User: The target is a nuclease from Bacillota, or possibly one domain of it, and the binder is an antibody Fv.

Target sequence: MIENDVEKYLVERIAKIGGLAWKLTSPGISGVPDRIVIYHGKLYFIEVKRPGSKMRKLQEYRRKELGRQGFEVICLDSKKRVDIFIDEMKRGDGK

Starting Fv: VH: EVQLVESGGGLIQPGGSLRLSCVVSGFTINIYSISWIRQAPGKGLEWVSVITSEGKTKYADSVKGRFTISRDSSQNTLYLQMNSLRAEDTAVYYCARRGLSLDAWGQGTLVTVSS VL: DIQMTQSPSPLSASVGDRVTITCQASQDINLYLNWYQQKPGKAPKLLIHDASYLRAGVPSRFSGSGSGTDFTFTISSLQPEDIATYYCQQKYKSPVTFGGGTKVEIK

Co-folded model of the target and the binder:
């Protein structure tokens, strides 16, 4: 599965740099992001998508809920996008 | 809801000082990098300064030694102390939060430096 | 510092036109480029991050492409509410730098 391939790649790349990429579930609440990435004191909500696919209505609702709490949901739809995300995360936010 | 609100702008003579404030809500200020970005009237955007989530500071060459960025986590407030102001510092000053991008901006506060 | 050059500036177009704005970086910035919209009297608003990724809630008529040094921002069918100045911004190296802006007007 292309979607599982992207998610597996993310988990492997995060583990290689010493981060955590835990599966996110919330019993009774559908549409939560697929994973929480934790690295050097920072937390990111990750939604993994097939290339070109759009976020479903329920996932969009959850993204907006998290946005109101000050968190962006990051959509990753390819290994290239995963690499960009990891590079940005490793370089930090000082730029 | 994420909000950033700047204040402290005004009219000042060259050589004077002002302190700008940026009060944030909807997130804790020390979790993100927060930048000051300015825009001279009718001109483009210019990055001025940043304080990182770890507390490191950086400045544009045009303001080094004159401006100091700081924050107070207990008040969820970012500051820009501006000393030795010059006419070319005249601008609207924005504070902006940086996640992976500058994804939330304040409304800006106008600083006018003239005789 | 990395210099960002936008063109055209200004740009006049009619409602429904395809509008194209280009941004050139003085060195390879990979995909580390954002596009912002600024309406008169308002703060800039992030539309596109990492060259081509639309922020949630941004209409699909907006798009971005490119990599390395040459980037393109497109409005597929200009609407009256799209009157604004558009800025590119590199986030590859400190200090972050912006293009000079492209003011889009209705003729």
């Amino acid at each position: 599965m292309i979607e599982n391939d992207v998610e597996k790649y993310l988990v492997e790349r995060i583990a290689k740099i010493g981060g955590l990429a835990w599966k996110l579930t919330s019993p009774g609440i559908s549409g939560v992001p697929d994973r929480i990435v934790i690295y050097h004191g920072k937390l990111y909500f990750i939604e993994v998508k097939r290339p070109g696919s759009k976020m479903r209505k329920l996932q969009e609702y959850r993204r907006k809920e998290l946005g109101r709490q000050g968190f962006e949901v990051i959509c990753l739809d390819s290994k290239k996008r995963v690499d960009i995300f990891i590079d940005e995360m490793k370089r930090g936010d000082g730029k | 809801e994420v909000q950033l609100v700047e204040s402290g702008g005004g009219l000042i003579q060259p050589g004077g000082s002002l302190r700008l404030s940026c009060v944030v809500s909807g997130f804790t200020i020390n979790i993100y990098s927060i930048s000051w970005i300015r825009q001279a009237p009718g001109k483009g955007l210019e990055w001025v300064s940043v304080i990182t989530s770890e507390g490191k500071t950086k400045y544009a060459d045009s303001v080094k030694g004159r401006f100091t960025i700081s924050r107070d986590s207990s008040q969820n407030t970012l500051y820009l102390q501006m000393n030795s102001l010059r006419a070319e510092d005249t601008a609207v000053y924005y504070c902006a939060r940086r996640g992976l991008s500058l994804d939330a901006w304040g409304q800006g506060t106008l600083v006018t430096v003239s005789s | 510092d990395i210099q960002m050059t936008q063109s055209p500036s200004p740009l006049s177009a009619s409602v429904g036109d395809r509008v194209t704005i280009t941004c050139q970086a003085s060195q390879d910035i990979n995909l580390y480029l954002n596009w912002y919209q600024q309406k008169p009297g308002k703060a800039p608003k992030l539309l596109i991050h990492d060259a081509s990724y639309l922020r949630a809630g941004v209409p699909s008529r907006f798009s971005g492409s490119g990599s390395g040094t040459d980037f393109t921002f497109t409005i597929s069918s200009l609407q009256p509410e799209d009157i604004a100045t558009y800025y590119c911004q590199q986030k590859y190296k400190s200090p972050v730098t912006f293009g000079g802006g492209t003011k889009v007007e209705i003729k």

Where on the target does the antibody sit?

Expert: The site centres on the target's C-terminal helix, where hydrophobic I84, F85 and M89 lie among charged K80, R81, D87, E88 and R91. It extends to the tail beyond that helix and to strands carrying target K42, Y44, E72, I74 and C75.

All structures and binding outcomes here are computed, not measured. HC and LC mark the antibody's heavy and light chains, each numbered sequentially.

User: What does the first step do, with HC D to H at position 103 and LC H to D at position 49?

Expert: Predicted affinity stays about the same, so the starting design remains the current lead. In CDR-H3, HC D103 sits near the like charge of target E72, whereas histidine rests against E72 and hydrogen-bonds to it. LC position 49, in the framework, only grazes target R81 either way. The two mutations may offset each other, or both may matter little.

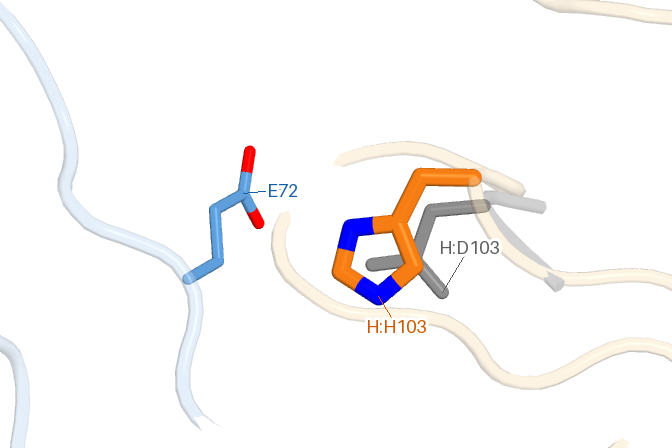
HC D to H at position 103 beside target E72, with the old side chain gray, the new one orange and the target blue. Each close-up shows one of several predicted models, with close polar atoms joined by dashes; the description keeps to bonds found in a majority of the models.

User: What about HC G to K at position 99?

Expert: Predicted affinity rises, and this becomes the current lead. The glycine, in CDR-H3, has no stable target contact, while lysine hydrogen-bonds to the backbone of target G70. HC Y32 and HC R97 lose their bonds to that backbone, but HC L100 now reaches target M89, and LC L31 and LC D50 add contacts with target R81. The benefit may come partly from this wider resettling.

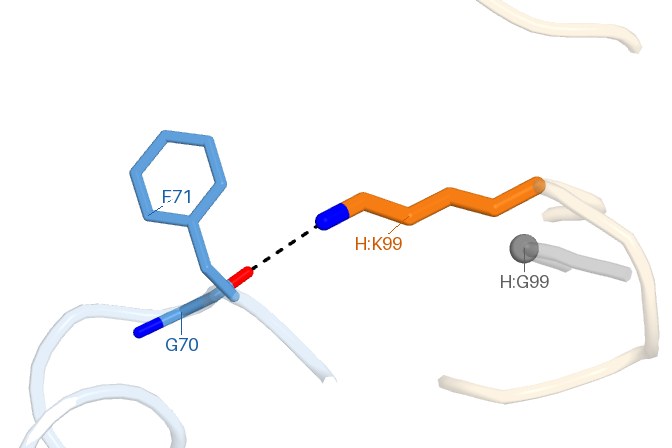
HC G to K at position 99, with target G70 and F71.

User: And LC K to Y at position 91?

Expert: That brings a large predicted loss and is dropped. LC K91, in CDR-L3, forms a salt bridge with target E88 and a backbone hydrogen bond with target R91. The variant cannot be placed reliably on the target, so its contacts are unknown, but losing the charge pair is a plausible cause.

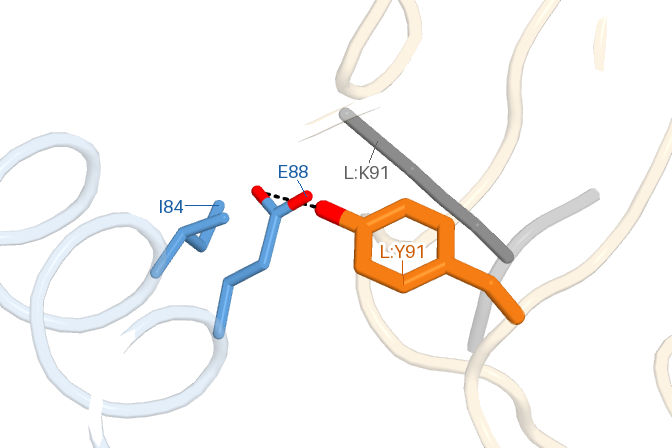
LC K to Y at position 91, with target I84 and E88.

User: How does HC K to T at position 99 compare?

Expert: It comes out behind in the prediction, so lysine stays. Threonine only brushes target E72 and lacks the bond to target G70, which HC R97 takes up again. The contacts with target M89 and R81 that arrived with lysine also go. Since glycine and threonine both trail lysine, this position seems to favor reach, positive charge or both.

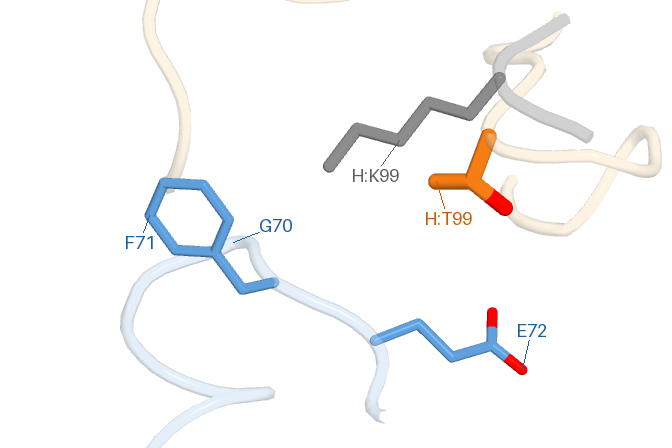
HC K to T at position 99, with target G70, F71 and E72.

User: What happens with HC S to D at position 53?

Expert: This step gives a predicted gain and is carried forward. The serine in CDR-H2 hardly meets target K42, but aspartate forms a salt bridge with it. Giving that lysine an oppositely charged partner probably explains the gain, even though LC K91 loses its packing against target E88.

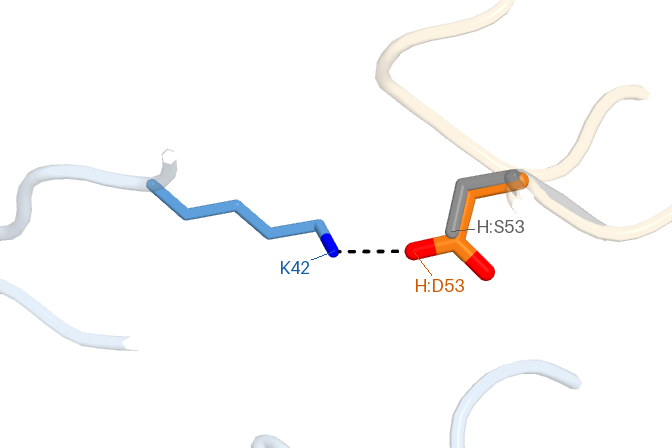
HC S to D at position 53, beside target K42.

User: Suppose HC Y to G at position 32 is combined with LC Y to L at position 32?

Expert: Predicted affinity falls sharply, and neither mutation is kept. In the current lead, HC Y32 in CDR-H1 lies against target K42. LC Y32 in CDR-L1 contacts target I84 and E88 and hydrogen-bonds to target D87. No dependable binding arrangement emerges for the variant. Removing both aromatic rings probably costs contact surface, but this step cannot divide the blame.

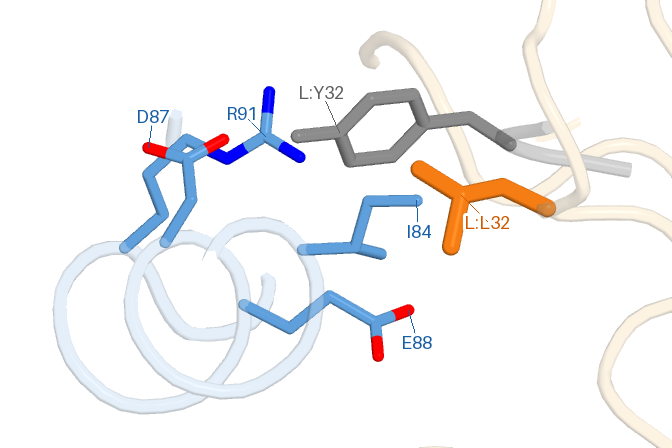
LC Y to L at position 32, with target I84, D87, E88 and R91.

User: What does LC N to F at position 30 do?

Expert: It comes out far behind in the prediction and is set aside. LC N30, in CDR-L1, hydrogen-bonds to target K80. With phenylalanine the modelled complex is too uncertain to read. A bulky nonpolar ring cannot replace that hydrogen bond and may fit poorly here.

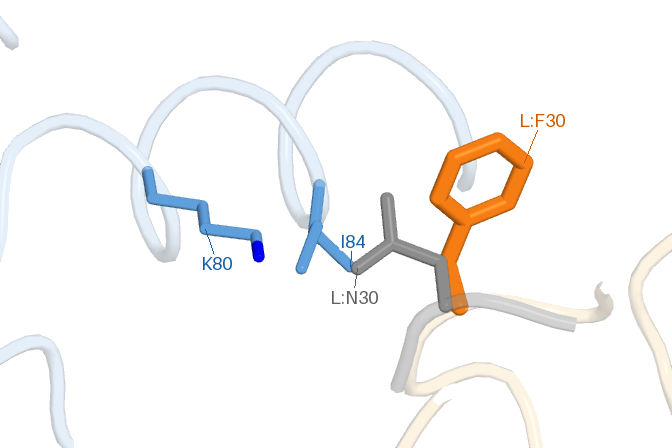
LC N to F at position 30, with target K80 and I84.

User: And LC N to D at position 30, together with LC S to N at position 52?

Expert: The pair comes out ahead in the prediction, and both join the current lead. LC D30 turns the hydrogen bond with target K80 into a salt bridge at almost the same side-chain size. LC N52, in CDR-L2, hydrogen-bonds to target R81 as serine does, and LC K91 regains its packing on target E88. The new charge pair is an appealing explanation, but neither mutation is tested alone.

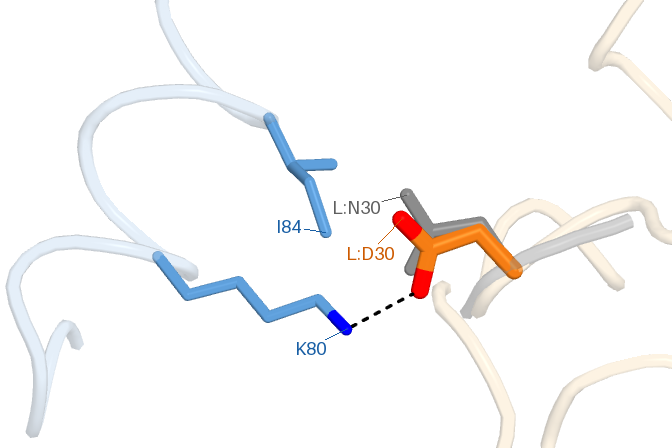
LC N to D at position 30, with target K80 and I84.

User: How does LC R to L at position 55 fare?

Expert: The prediction is essentially level, so arginine stays. LC R55, in CDR-L2, both packs against target E72 and forms a salt bridge with it. Leucine keeps only the packing, while neighboring LC A56 gains a backbone hydrogen bond to target E72. That bond may compensate, or this salt bridge may contribute little.

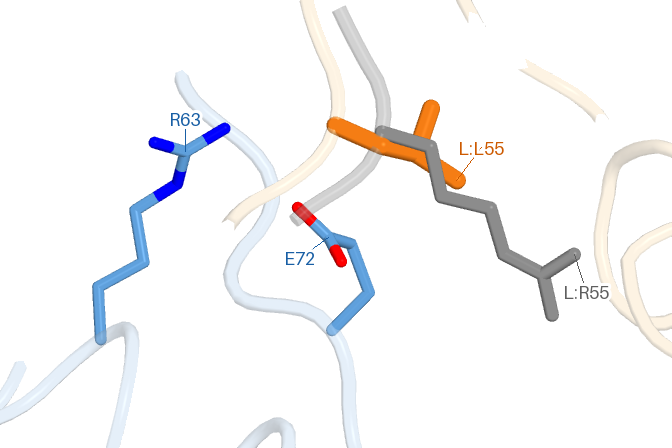
LC R to L at position 55, with target R63 and E72.

User: What about HC L to R at position 100 with LC L to Y at position 31?

Expert: The predicted loss is large, and both leucines stay. HC L100, in CDR-H3, nestles among target Y44, I74, F85, E88 and M89, a mostly hydrophobic patch. LC L31, in CDR-L1, lies against target K80, R81 and I84. The variant has no trustworthy placement. Burying arginine's charge in that patch could be costly, and tyrosine could crowd the helix, but their effects are not separated.

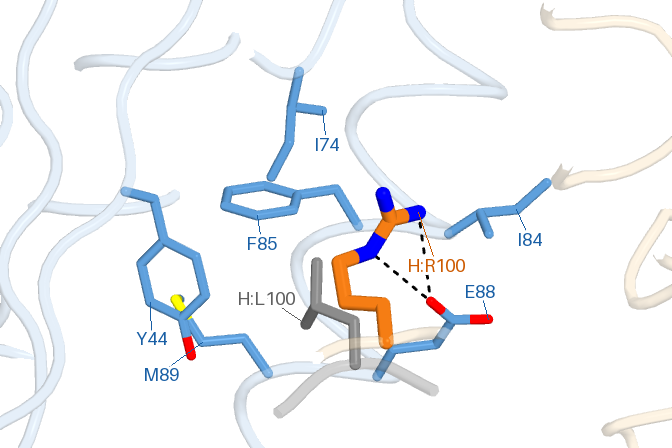
HC L to R at position 100, with target Y44, I74, I84, F85, E88 and M89.

User: What comes of LC D to K at position 50?

Expert: Predicted affinity falls, so aspartate is retained. LC D50, in CDR-L2, has a backbone hydrogen bond with target R81 but sits near the like charge of target E88. Lysine keeps that bond, packs against target I84 and E88, and forms a salt bridge with E88. These contacts look favorable and do not explain the result. One possibility is that a positive charge is unwelcome so near target R81.

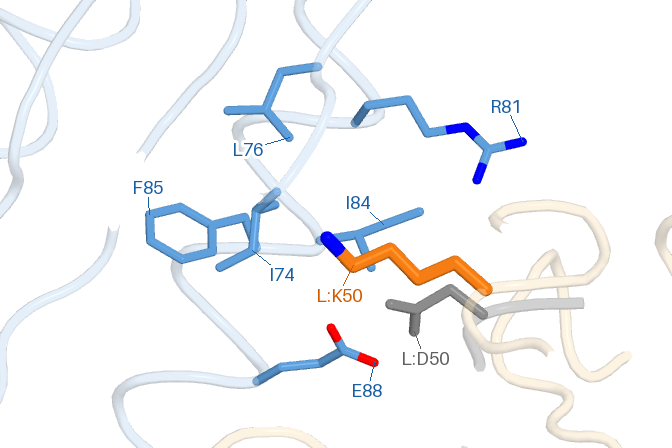
LC D to K at position 50, with target residues including R81, I84 and E88.

User: And LC Y to L at position 53?

Expert: Predicted affinity hardly moves, and the current lead stands. This CDR-L2 tyrosine packs against target C75 and R81, and hydrogen-bonds to target D77, R81 and the backbone of C75. Leucine retains only the packing on R81. Those bonds may be worth little overall, perhaps because water can satisfy the same groups.

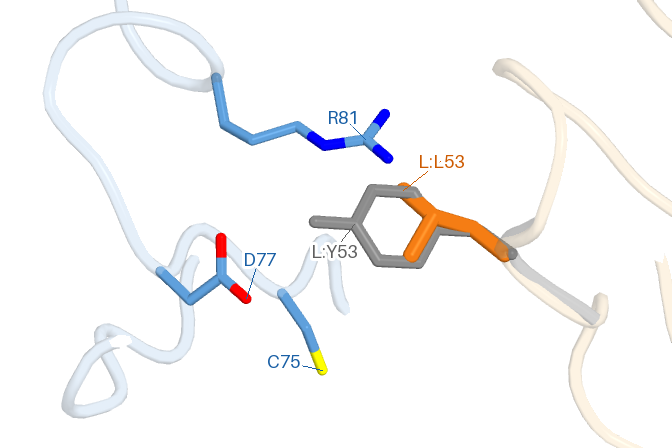
LC Y to L at position 53, with target C75, D77 and R81.

User: What is the effect of HC Y to Q at position 32?

Expert: It roughly ties with the current lead in the prediction and is not adopted. Tyrosine rests on target K42, while glutamine makes no lasting target contact. The ring therefore seems dispensable, although that does not show that glycine would be tolerated.

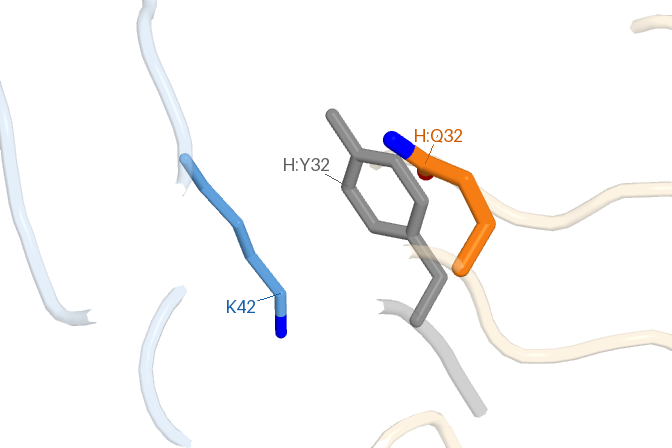
HC Y to Q at position 32, beside target K42.

User: How about LC S to L at position 94?

Expert: There is no clear predicted change, so serine stays. In CDR-L3, serine touches target K95, whereas leucine touches target D93. HC R98 also ends up near the like charge of target R91. Trading one contact for another at the target's possibly flexible end seems to offer little.

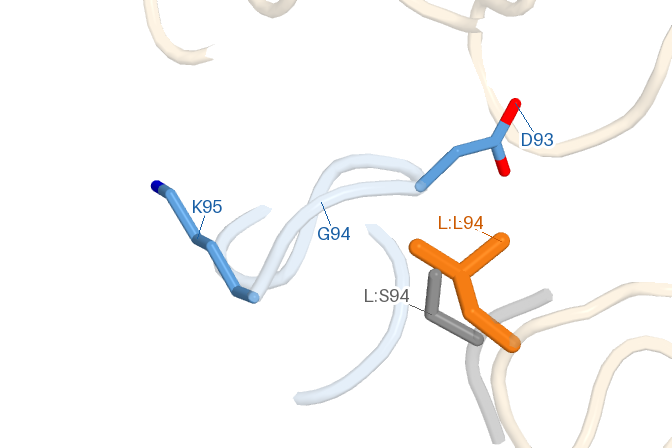
LC S to L at position 94, with target D93, G94 and K95.

User: What does LC Y to W at position 53 give?

Expert: Predicted affinity holds steady, and tyrosine remains. Tryptophan spreads across target R50, C75, D77 and R81 but makes none of tyrosine's hydrogen bonds. Leucine, tyrosine and tryptophan fare alike and all lie against target R81, so that shared packing may be enough.

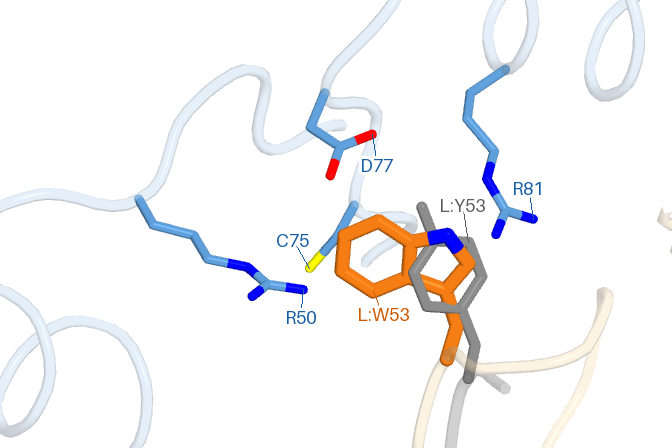
LC Y to W at position 53, with target R50, C75, D77 and R81.

User: And HC R to L at position 98, along with LC L to V at position 54?

Expert: The pair is about even in the prediction, and neither is carried forward. In CDR-H3, HC R98 hydrogen-bonds to the backbone of target E88, while leucine instead leans on target G92 and D93. In CDR-L2, LC position 54 goes from a glancing contact with target R63 to a backbone hydrogen bond. These exchanges may be minor or may cancel.

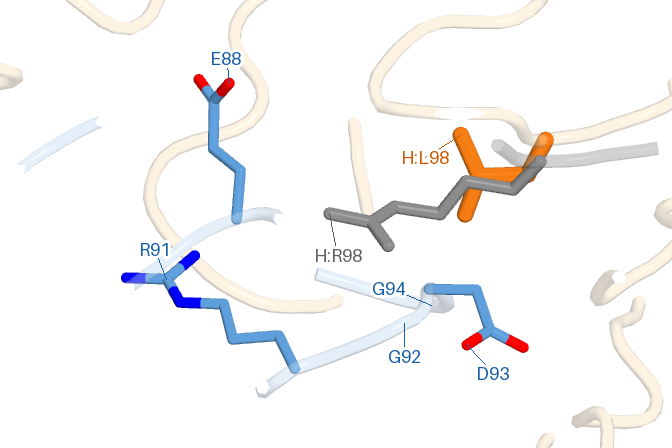
HC R to L at position 98, with target E88, R91, G92, D93 and G94.

User: What happens with LC Y to I at position 32?

Expert: The result is a predicted loss, so tyrosine is kept. LC Y32 covers target I84, D87 and E88 and hydrogen-bonds to D87, but isoleucine reaches only I84. LC Y53 also loses its bond to target D77, and LC K91 its packing on target E88. The helix seems to favor a long ring with a polar tip here, which also fits the large predicted loss for the pair that includes leucine at this position.

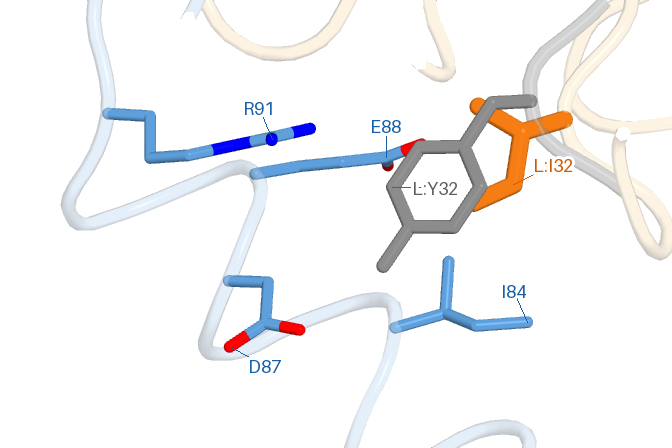
LC Y to I at position 32, with target I84, D87, E88 and R91.

User: Which design ranks highest overall?

Expert: It is the one carrying HC G to K at position 99, HC S to D at position 53, LC N to D at position 30 and LC S to N at position 52. It comes out far ahead of the start in the prediction, with moderate confidence in its modelled interface.

Final Fv: VH: EVQLVESGGGLIQPGGSLRLSCVVSGFTINIYSISWIRQAPGKGLEWVSVITDEGKTKYADSVKGRFTISRDSSQNTLYLQMNSLRAEDTAVYYCARRKLSLDAWGQGTLVTVSS VL: DIQMTQSPSPLSASVGDRVTITCQASQDIDLYLNWYQQKPGKAPKLLIHDANYLRAGVPSRFSGSGSGTDFTFTISSLQPEDIATYYCQQKYKSPVTFGGGTKVEIK

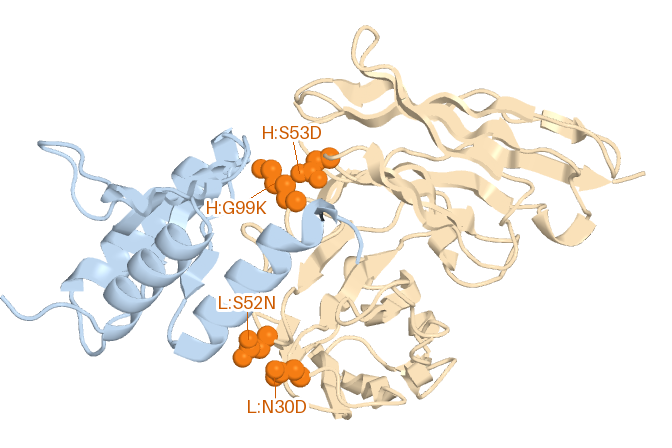
The whole final complex, with the target pale blue, the binder pale orange and the side chains that differ from the start as orange spheres.

User: What does this target want from a binder?

Expert: The predictions favor a hydrophobic core contact surrounded by matched charges. At the centre, HC L100 sits on the patch around target I74, F85 and M89, while LC L31 and an aromatic, hydrogen-bonding LC Y32 cover the helix around target I84 and D87. Around them, the favored design pairs acidic HC D53 with target K42, acidic LC D30 with target K80, and basic LC K91 with target E88. The evidence for LC D30 is shared with LC N52, a polar partner for target R81.

Lysine is also preferred to glycine or threonine at HC position 99, although its bond to target G70 does not persist in the final model. There appears to be more freedom at HC position 32 and LC positions 53, 55 and 94.

The predictions argue against phenylalanine at LC position 30, an aliphatic side chain at LC position 32, tyrosine at LC position 91, and arginine at HC position 100 combined with tyrosine at LC position 31. They also favor aspartate over lysine at LC position 50, even though lysine adds a salt bridge.